Substitutions in a nanobody directed at a BrnT family toxin

The starting design is a 125-residue nanobody that sits against its target, a BrnT family toxin from Pseudomonadota, mainly through the loops CDR2 and CDR3. All structures and binding changes described here are computational predictions, not experimental observations.

Target sequence: MNTWDEHKRVLNIQNHQIDFADCETVFDLPMISKEDTRHAYGECRMQSLCLWRGQVVFVVWVERPTGAHLISVRKAEKHEQRYYYANVTY

Starting design: EVQLLESGGGLVQPGGSLRLSCAASGFTFSSYIMSWVRQAPGKGPEWVSGIFSLTSLKYYARSVKGRFTISRDNSKNTLYLQMNSLRAEDTAVYYCARNRNANYIPGNLGLLDYRGQGTLVTVSS

This is the structural model for those sequences.
Amino acid sequence: MNTWDEHKRVLNIQNHQIDFADCETVFDLPMISKEDTRHAYGECRMQSLCLWRGQVVFVVWVERPTGAHLISVRKAEKHEQRYYYANVTY
Amino acid sequence: EVQLLESGGGLVQPGGSLRLSCAASGFTFSSYIMSWVRQAPGKGPEWVSGIFSLTSLKYYARSVKGRFTISRDNSKNTLYLQMNSLRAEDTAVYYCARNRNANYIPGNLGLLDYRGQGTLVTVSS
Repeated sequence: MNTWDEHKRVLNIQNHQIDFADCETVFDLPMISKEDTRHAYGECRMQSLCLWRGQVVFVVWVERPTGAHLISVRKAEKHEQRYYYANVTY
Repeated sequence: EVQLLESGGGLVQPGGSLRLSCAASGFTFSSYIMSWVRQAPGKGPEWVSGIFSLTSLKYYARSVKGRFTISRDNSKNTLYLQMNSLRAEDTAVYYCARNRNANYIPGNLGLLDYRGQGTLVTVSS
């Protein structure tokens, strides 16, 4: 079950026109992930390219025992979309 | 140092089930994405399934989705693969494997830094 800070949810709608509350299935399809080493405080911040609602999105999140804690979700840039499709098989 | 020991393989009829286990030691198991990889006789290795460390997000190769279930128990440092509805083409040596760091690209075996010696699964009449 995804979680988030409500302040971050409001900012994500303002900045990226994506509501975290609509993203419950964002991790359902194969994704590419890497650890964001800039934030090593016992919780691993992840950067992922996910296929969601027919588009590739870039997701920043923290893995917690309770589920994925969403930090931001935005549409992927063209080079990110190309990288996703070059490396992910369905 | 890093050790992965698979068990639970054997001979089973088509349509049967097996549960594989992988005992992990020598590293902080709960910090790593873990995978199952298999290698059929005379074939190259094939990624089967992966599971994230805390959320238990799970991913499967198309050939096994709906039949296999990956799971983990971080308190026991153990990775599992429940294999149901087995087919002859599932015959292979199955390996438990660790992803390098938290990086993950499905099917990319180059991101796997350690694997065990494997356990043989034979699906035959």

Residues are numbered sequentially along each chain, not by an antibody scheme. In CDR2, Ser53, Leu54 and Thr55 gather around target Glu63 and hydrogen bond to it through their backbones. Binder Phe52 and Leu57 cover a hydrophobic patch formed by target Phe27, Met31 and Trp61, and binder Tyr59 lies alongside. In CDR3, Tyr104 pairs backbone to backbone with Ser33 in a target strand, while Ile105 rests against target Ile32 and Asn87.

Each design is compared with the template, the best design so far. The starting design is the first template.

Carrying Ser53 to Asn and Tyr104 to Ser, the binder is predicted to be impaired in binding relative to the template. Ser53 originally hydrogen bonds to target Glu63, and Tyr104 to the backbone of target Ser33. The variant has no reliable modelled placement, so the fate of those bonds is unknown and neither substitution can be singled out.

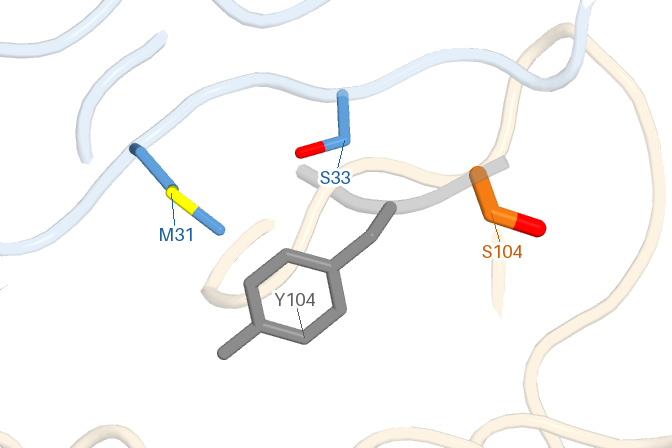
Binder Tyr104 to Ser beside target Met31 and Ser33, with the old side chain gray, the new one orange and target residues blue. Throughout, dashed lines are the polar contacts of just the one model drawn; a bond that most other predictions lack is treated as absent in the text.

The Leu57 to Ile and Ile105 to Leu variant loses predicted affinity. In the template, Leu57 meets target Phe27 and Trp61, and Ile105 meets target Ile32 and Asn87. The new contacts are uncertain. Both substitutions preserve size and hydrophobicity, which suggests that branching matters at one or both sites.

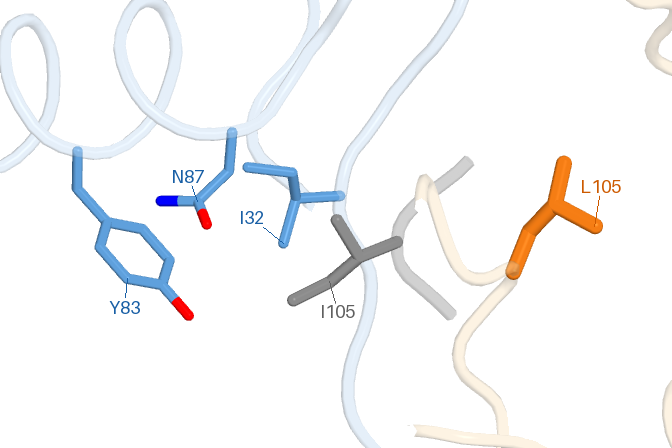
Binder Ile105 to Leu, overlaid on the template's pose, with target Ile32, Tyr83 and Asn87.

Should Leu54 to Ile be adopted, the target is expected to be held more weakly. Leu54 lies along target Glu63, Arg64 and Pro65. Isoleucine branches closer to the backbone, which here bonds to Glu63, but the variant's position is too uncertain for contacts to explain the loss.

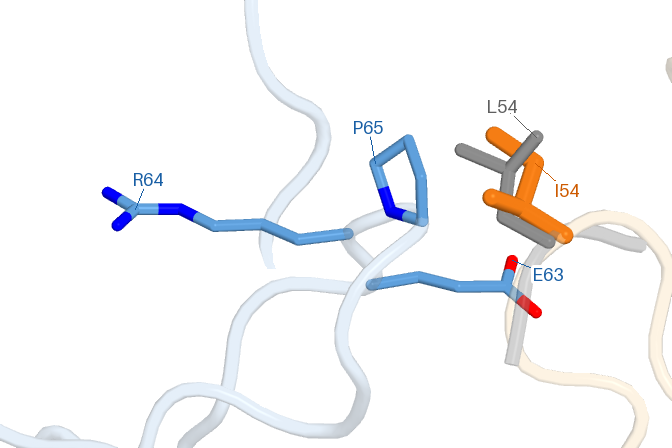
Binder Leu54 to Ile with target Glu63, Arg64 and Pro65.

Taken together, Phe52 to Met and Asn103 to Arg appear in the model to disfavor binding. The Phe52 ring fits against target Met31, Trp61 and Glu63, while Asn103 touches target Lys34. No dependable arrangement emerges for the variant. Losing the flat ring or bringing a positive charge near a lysine could each be costly.

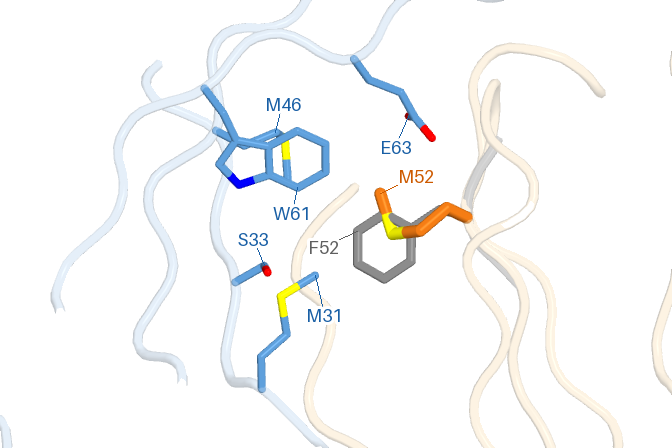
Binder Phe52 to Met, overlaid on the template's pose, with target Met31, Trp61 and Glu63.

Ser53 to Arg, applied to this binder, yields a much tighter predicted binder of the target. Serine bonds only to target Glu63. Arginine keeps the backbone hydrogen bond and forms salt bridges with both target Glu35 and Glu63. Its long, positively charged side chain probably suits the site because it can engage both acidic groups at once. This design becomes the template.

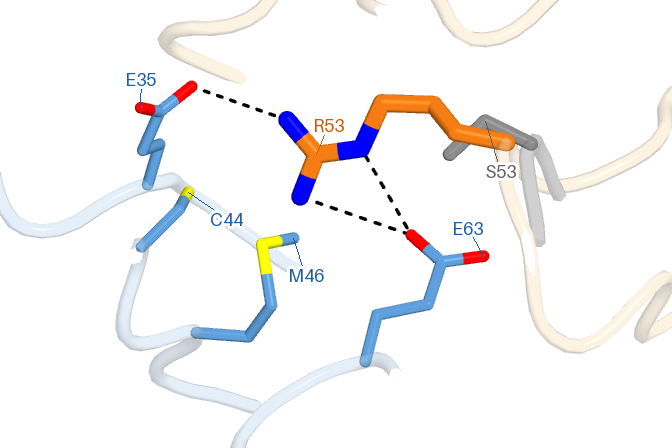
Binder Ser53 to Arg with target Glu35, Cys44, Met46 and Glu63.

Per the model, Ala102 to Glu with Tyr104 to Ile probably impairs recognition of the target. Position 102 still only grazes target Ser33, Lys34 and Glu35, and Ile104 keeps the backbone bond to Ser33 while adding packing there. In CDR2, however, Thr55 loses a hydrogen bond to target Glu63, and Tyr59 loses its bond to target Phe27. The cost may thus arise away from the substituted loop.

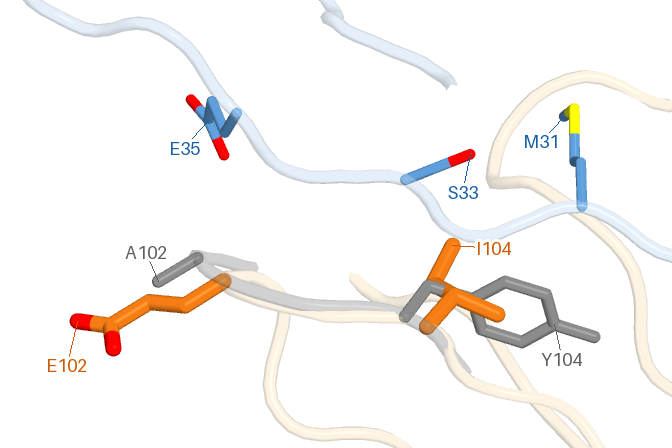
Binder Tyr104 to Ile and Ala102 to Glu with target Met31, Ser33 and Glu35.

Carrying Phe52 to Leu, the binder is severely impaired in computed binding. Phenylalanine contacts target Met31, Ser33, Trp61 and Glu63, whereas the leucine variant cannot be placed with confidence. This single substitution suggests that hydrophobicity is not enough, and that the site needs the breadth of an aromatic ring.

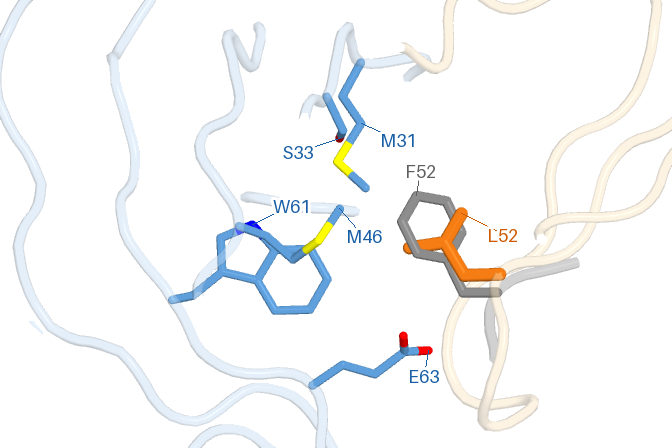
Binder Phe52 to Leu with target Met31, Ser33, Trp61 and Glu63.

The Asn101 to Tyr and Ala102 to Asp variant roughly keeps its predicted affinity. Tyrosine leans on target Glu35, which asparagine hardly reaches, and position 102 remains in marginal contact. The added packing brings no evident net benefit, and the template is retained.

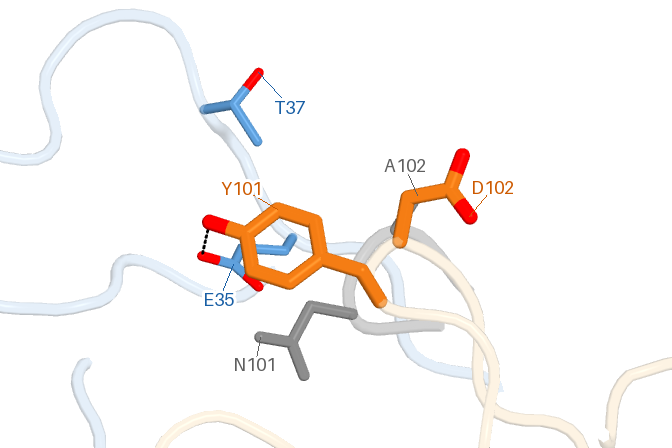
Binder Ala102 to Asp and Asn101 to Tyr with target Glu35 and Thr37.

Should Arg53 to Gln and Tyr59 to Asp be adopted, the target is predicted to be held more weakly. Neutral glutamine keeps the backbone bond to target Glu63 but forfeits both salt bridges. Tyr59 bonds to the backbone of target Phe27 and covers Leu29, Pro30 and Met31, a loop that the short aspartate merely brushes. Binder Phe52 also loses contact with Glu63. Either substitution could account for the decline.

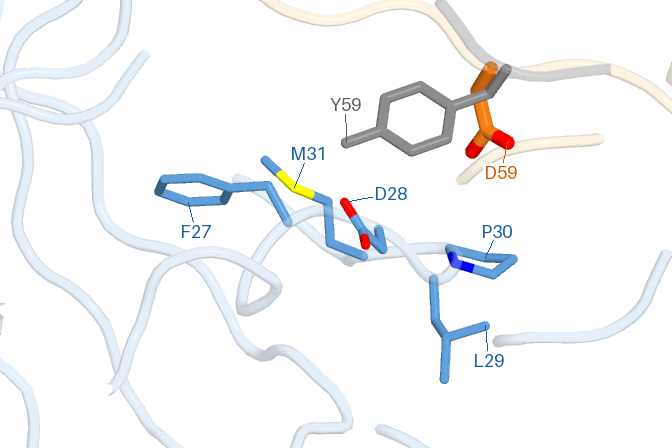
Binder Tyr59 to Asp with the target loop from Phe27 to Met31.

Taken as a pair, Leu54 to Ile and Asn101 to Arg appear about binding-neutral in the model. Ile54 reproduces the contacts of leucine, Arg101 gains a salt bridge to target Glu35, and binder Pro106 now reaches target Met31. The gains may offset a cost of isoleucine, or the Arg53 template may tolerate it better than the starting design does. Neither substitution is kept.

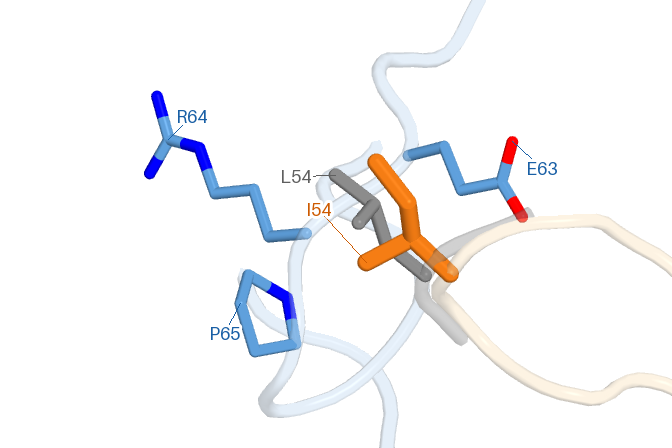
Binder Leu54 to Ile beside target Glu63, Arg64 and Pro65.

Thr55 to Ile and Tyr59 to Ile, applied together, yield a far looser binder in the prediction. Thr55 bonds to target Glu63 through both backbone and side chain and touches target Gly67. Isoleucine, which has no hydroxyl, loses all of this and only skims target Pro65. Ile59 retains just the contact with target Met31. Binder Ser56 picks up contacts with Glu63 and Gly67, apparently without making up the difference.

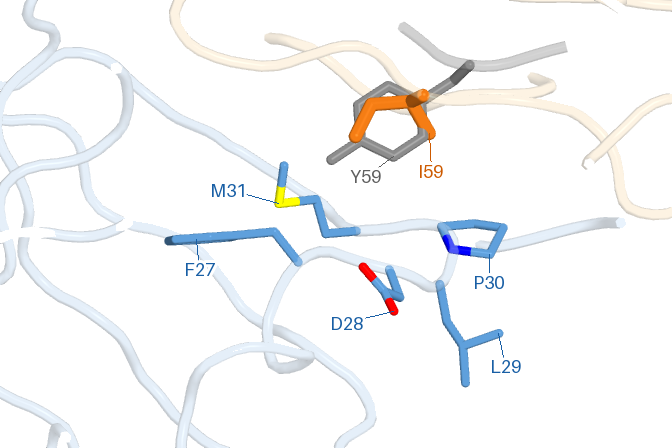
Binder Tyr59 to Ile with target residues Phe27 through Met31.

Per the model, Arg53 to Gly with Tyr59 to Phe probably impairs recognition of the target, and by a wide margin. The variant's bound geometry is unresolved, but glycine cannot form the salt bridges to target Glu35 and Glu63, and phenylalanine has no hydroxyl to offer the backbone of target Phe27. Their shares of the loss cannot be separated.

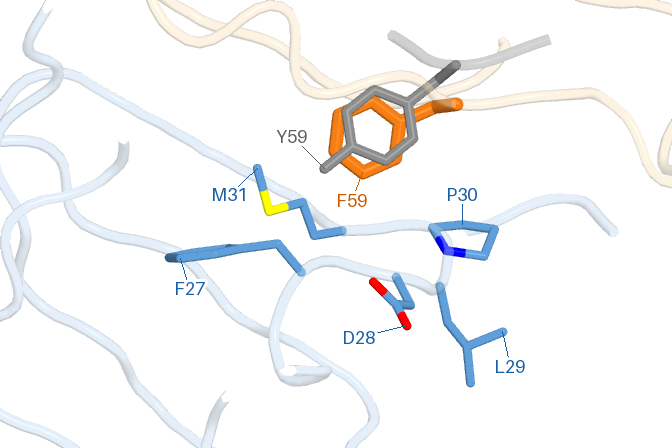
Binder Tyr59 to Phe with target residues Phe27 through Met31.

Carrying Asn103 to Asp, the binder is essentially unchanged in predicted binding. Both side chains rest against target Lys34. A negative charge beside a lysine might seem attractive, but no salt bridge appears, and the template stays as it is.

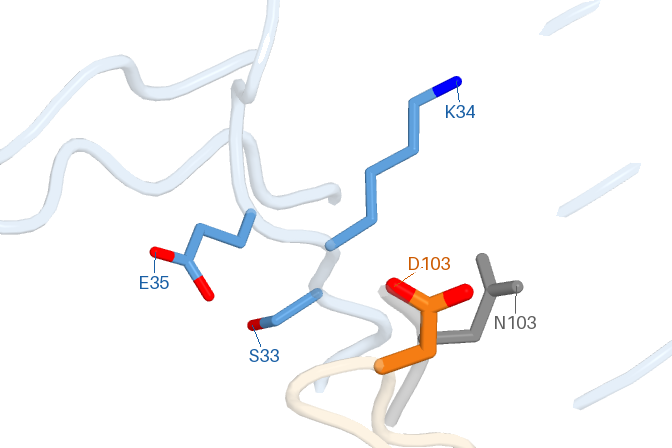
Binder Asn103 to Asp with target Ser33, Lys34 and Glu35.

The Thr55 to Arg and Tyr59 to Arg variant loses a great deal of predicted affinity. Position 55 gives up its bonds to target Glu63 and makes no lasting contact. Arg59 preserves the bond to target Phe27 and lies against Phe27 and Met31, but leaves Leu29 and Pro30. New contacts from binder Ser56 and Leu57 do not rescue the design. A complementary charge near Glu63 seems to help only where the geometry permits.

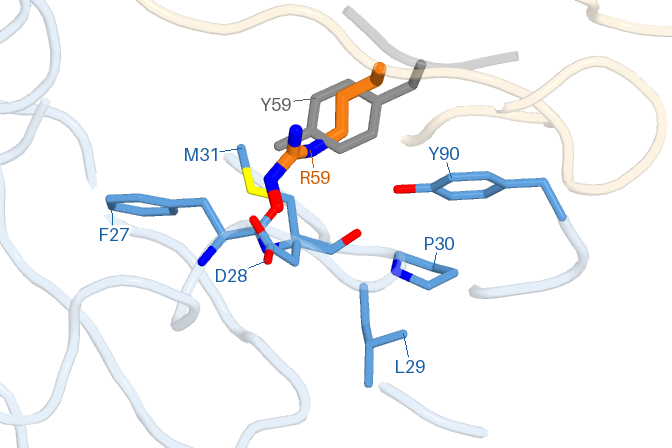
Binder Tyr59 to Arg with target Phe27 through Met31 and Tyr90.

Should Asn101 to Tyr and Ile105 to Asn be adopted, the target is expected to be held far more weakly. The model gives no trustworthy placement for this variant. Since Tyr101 is tolerated in an earlier pairing, suspicion falls on position 105, where a polar amide replaces the hydrocarbon lying against target Ile32 and Asn87, although this design does not isolate it.

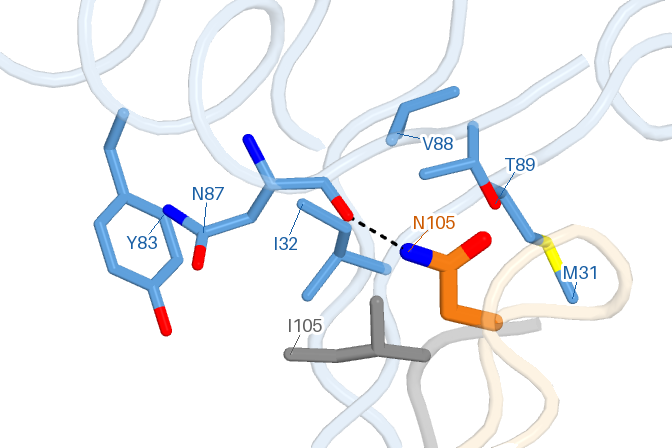
Binder Ile105 to Asn with target Met31, Ile32, Tyr83 and Asn87.

Taken together, Ser56 to Gly and Ala102 to Gly appear to favor binding in the model. Position 56 stays at the fringe of target Glu63. Gly102 forms a backbone-to-backbone hydrogen bond with target Glu35, which alanine only grazes, while binder Phe52 loses contact with target Ser33. Glycine's flexibility may let CDR3 approach the strand, though either substitution could contribute. This design becomes the template.

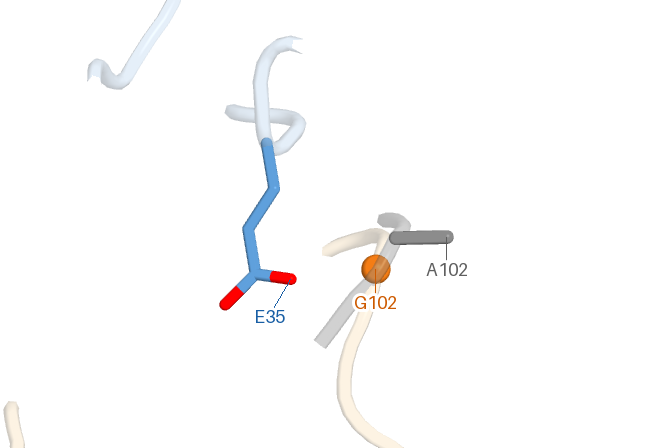
Binder Ala102 to Gly with target Glu35.

Arg53 to Lys and Leu54 to Ile, applied to this template, yield a looser predicted binder. Lysine keeps the salt bridge to target Glu35 and the backbone bond to target Glu63, but loses the Glu63 salt bridge. Ile54 retains leucine's contacts and adds target Arg64. A single amino group plausibly spans the two glutamates less well than arginine's broad guanidinium, although isoleucine may share the cost.

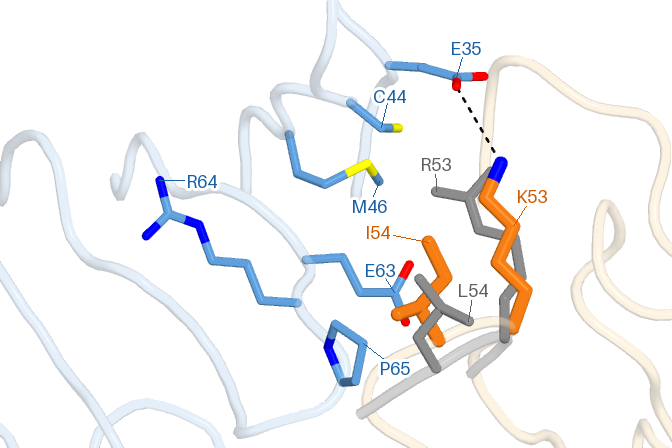
Binder Leu54 to Ile and Arg53 to Lys with target Glu35, Glu63, Arg64 and Pro65.

Per the model, Asn101 to Lys with Asn103 to Leu probably enhances recognition of the target. Position 101 remains in faint contact with target Glu35. Leu103 brushes target Ile32 and Tyr83 in addition to Ser33 and Lys34, and binder Phe52 regains its contact with Ser33. These small shifts do not clearly explain the gain, though attraction between lysine and glutamate may help. Both substitutions are kept.

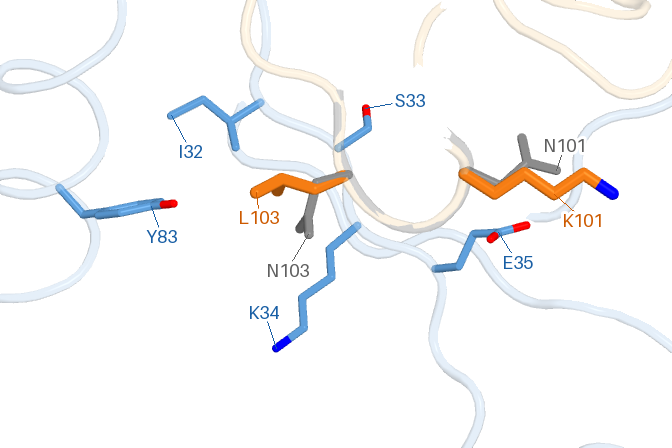
Binder Asn103 to Leu and Asn101 to Lys with target Ile32, Lys34, Glu35 and Tyr83.

This last design ranks best overall. It carries Ser53 to Arg, Ser56 to Gly, Asn101 to Lys, Ala102 to Gly and Asn103 to Leu. Its interface is modelled with confidence, and its predicted binding is far better than that of the starting design.

Final design: EVQLLESGGGLVQPGGSLRLSCAASGFTFSSYIMSWVRQAPGKGPEWVSGIFRLTGLKYYARSVKGRFTISRDNSKNTLYLQMNSLRAEDTAVYYCARNRKGLYIPGNLGLLDYRGQGTLVTVSS

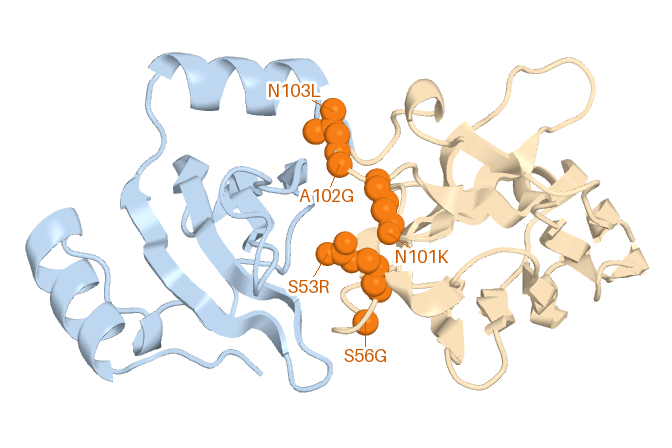
The whole final complex, with the target pale blue, the binder pale orange and the side chains that differ from the start as orange spheres.

Against this target, the predictions favor a binder built around target Glu63 and the neighboring hydrophobic patch. In CDR2 they favor arginine at 53 to bridge target Glu35 and Glu63, a small hydroxyl-bearing threonine at 55, an aromatic phenylalanine at 52, and tyrosine at 59 to both cover and hydrogen bond to the target loop from Phe27 to Met31. Leucine remains the safer choice at 54 and 57.

In CDR3 they favor backbone pairing with the target strand through Gly102 and Tyr104, and a hydrophobic isoleucine at 105. Positions 101 and 103 tolerate more variety, with lysine and leucine the best combination examined. The evidence is firmest at binder positions 52 and 53, since most other preferences rest on paired substitutions. The predictions argue against removing the ring at 52, shortening or neutralizing the side chain at 53, replacing the hydroxyl-bearing residues at 55 and 59, and making 105 polar.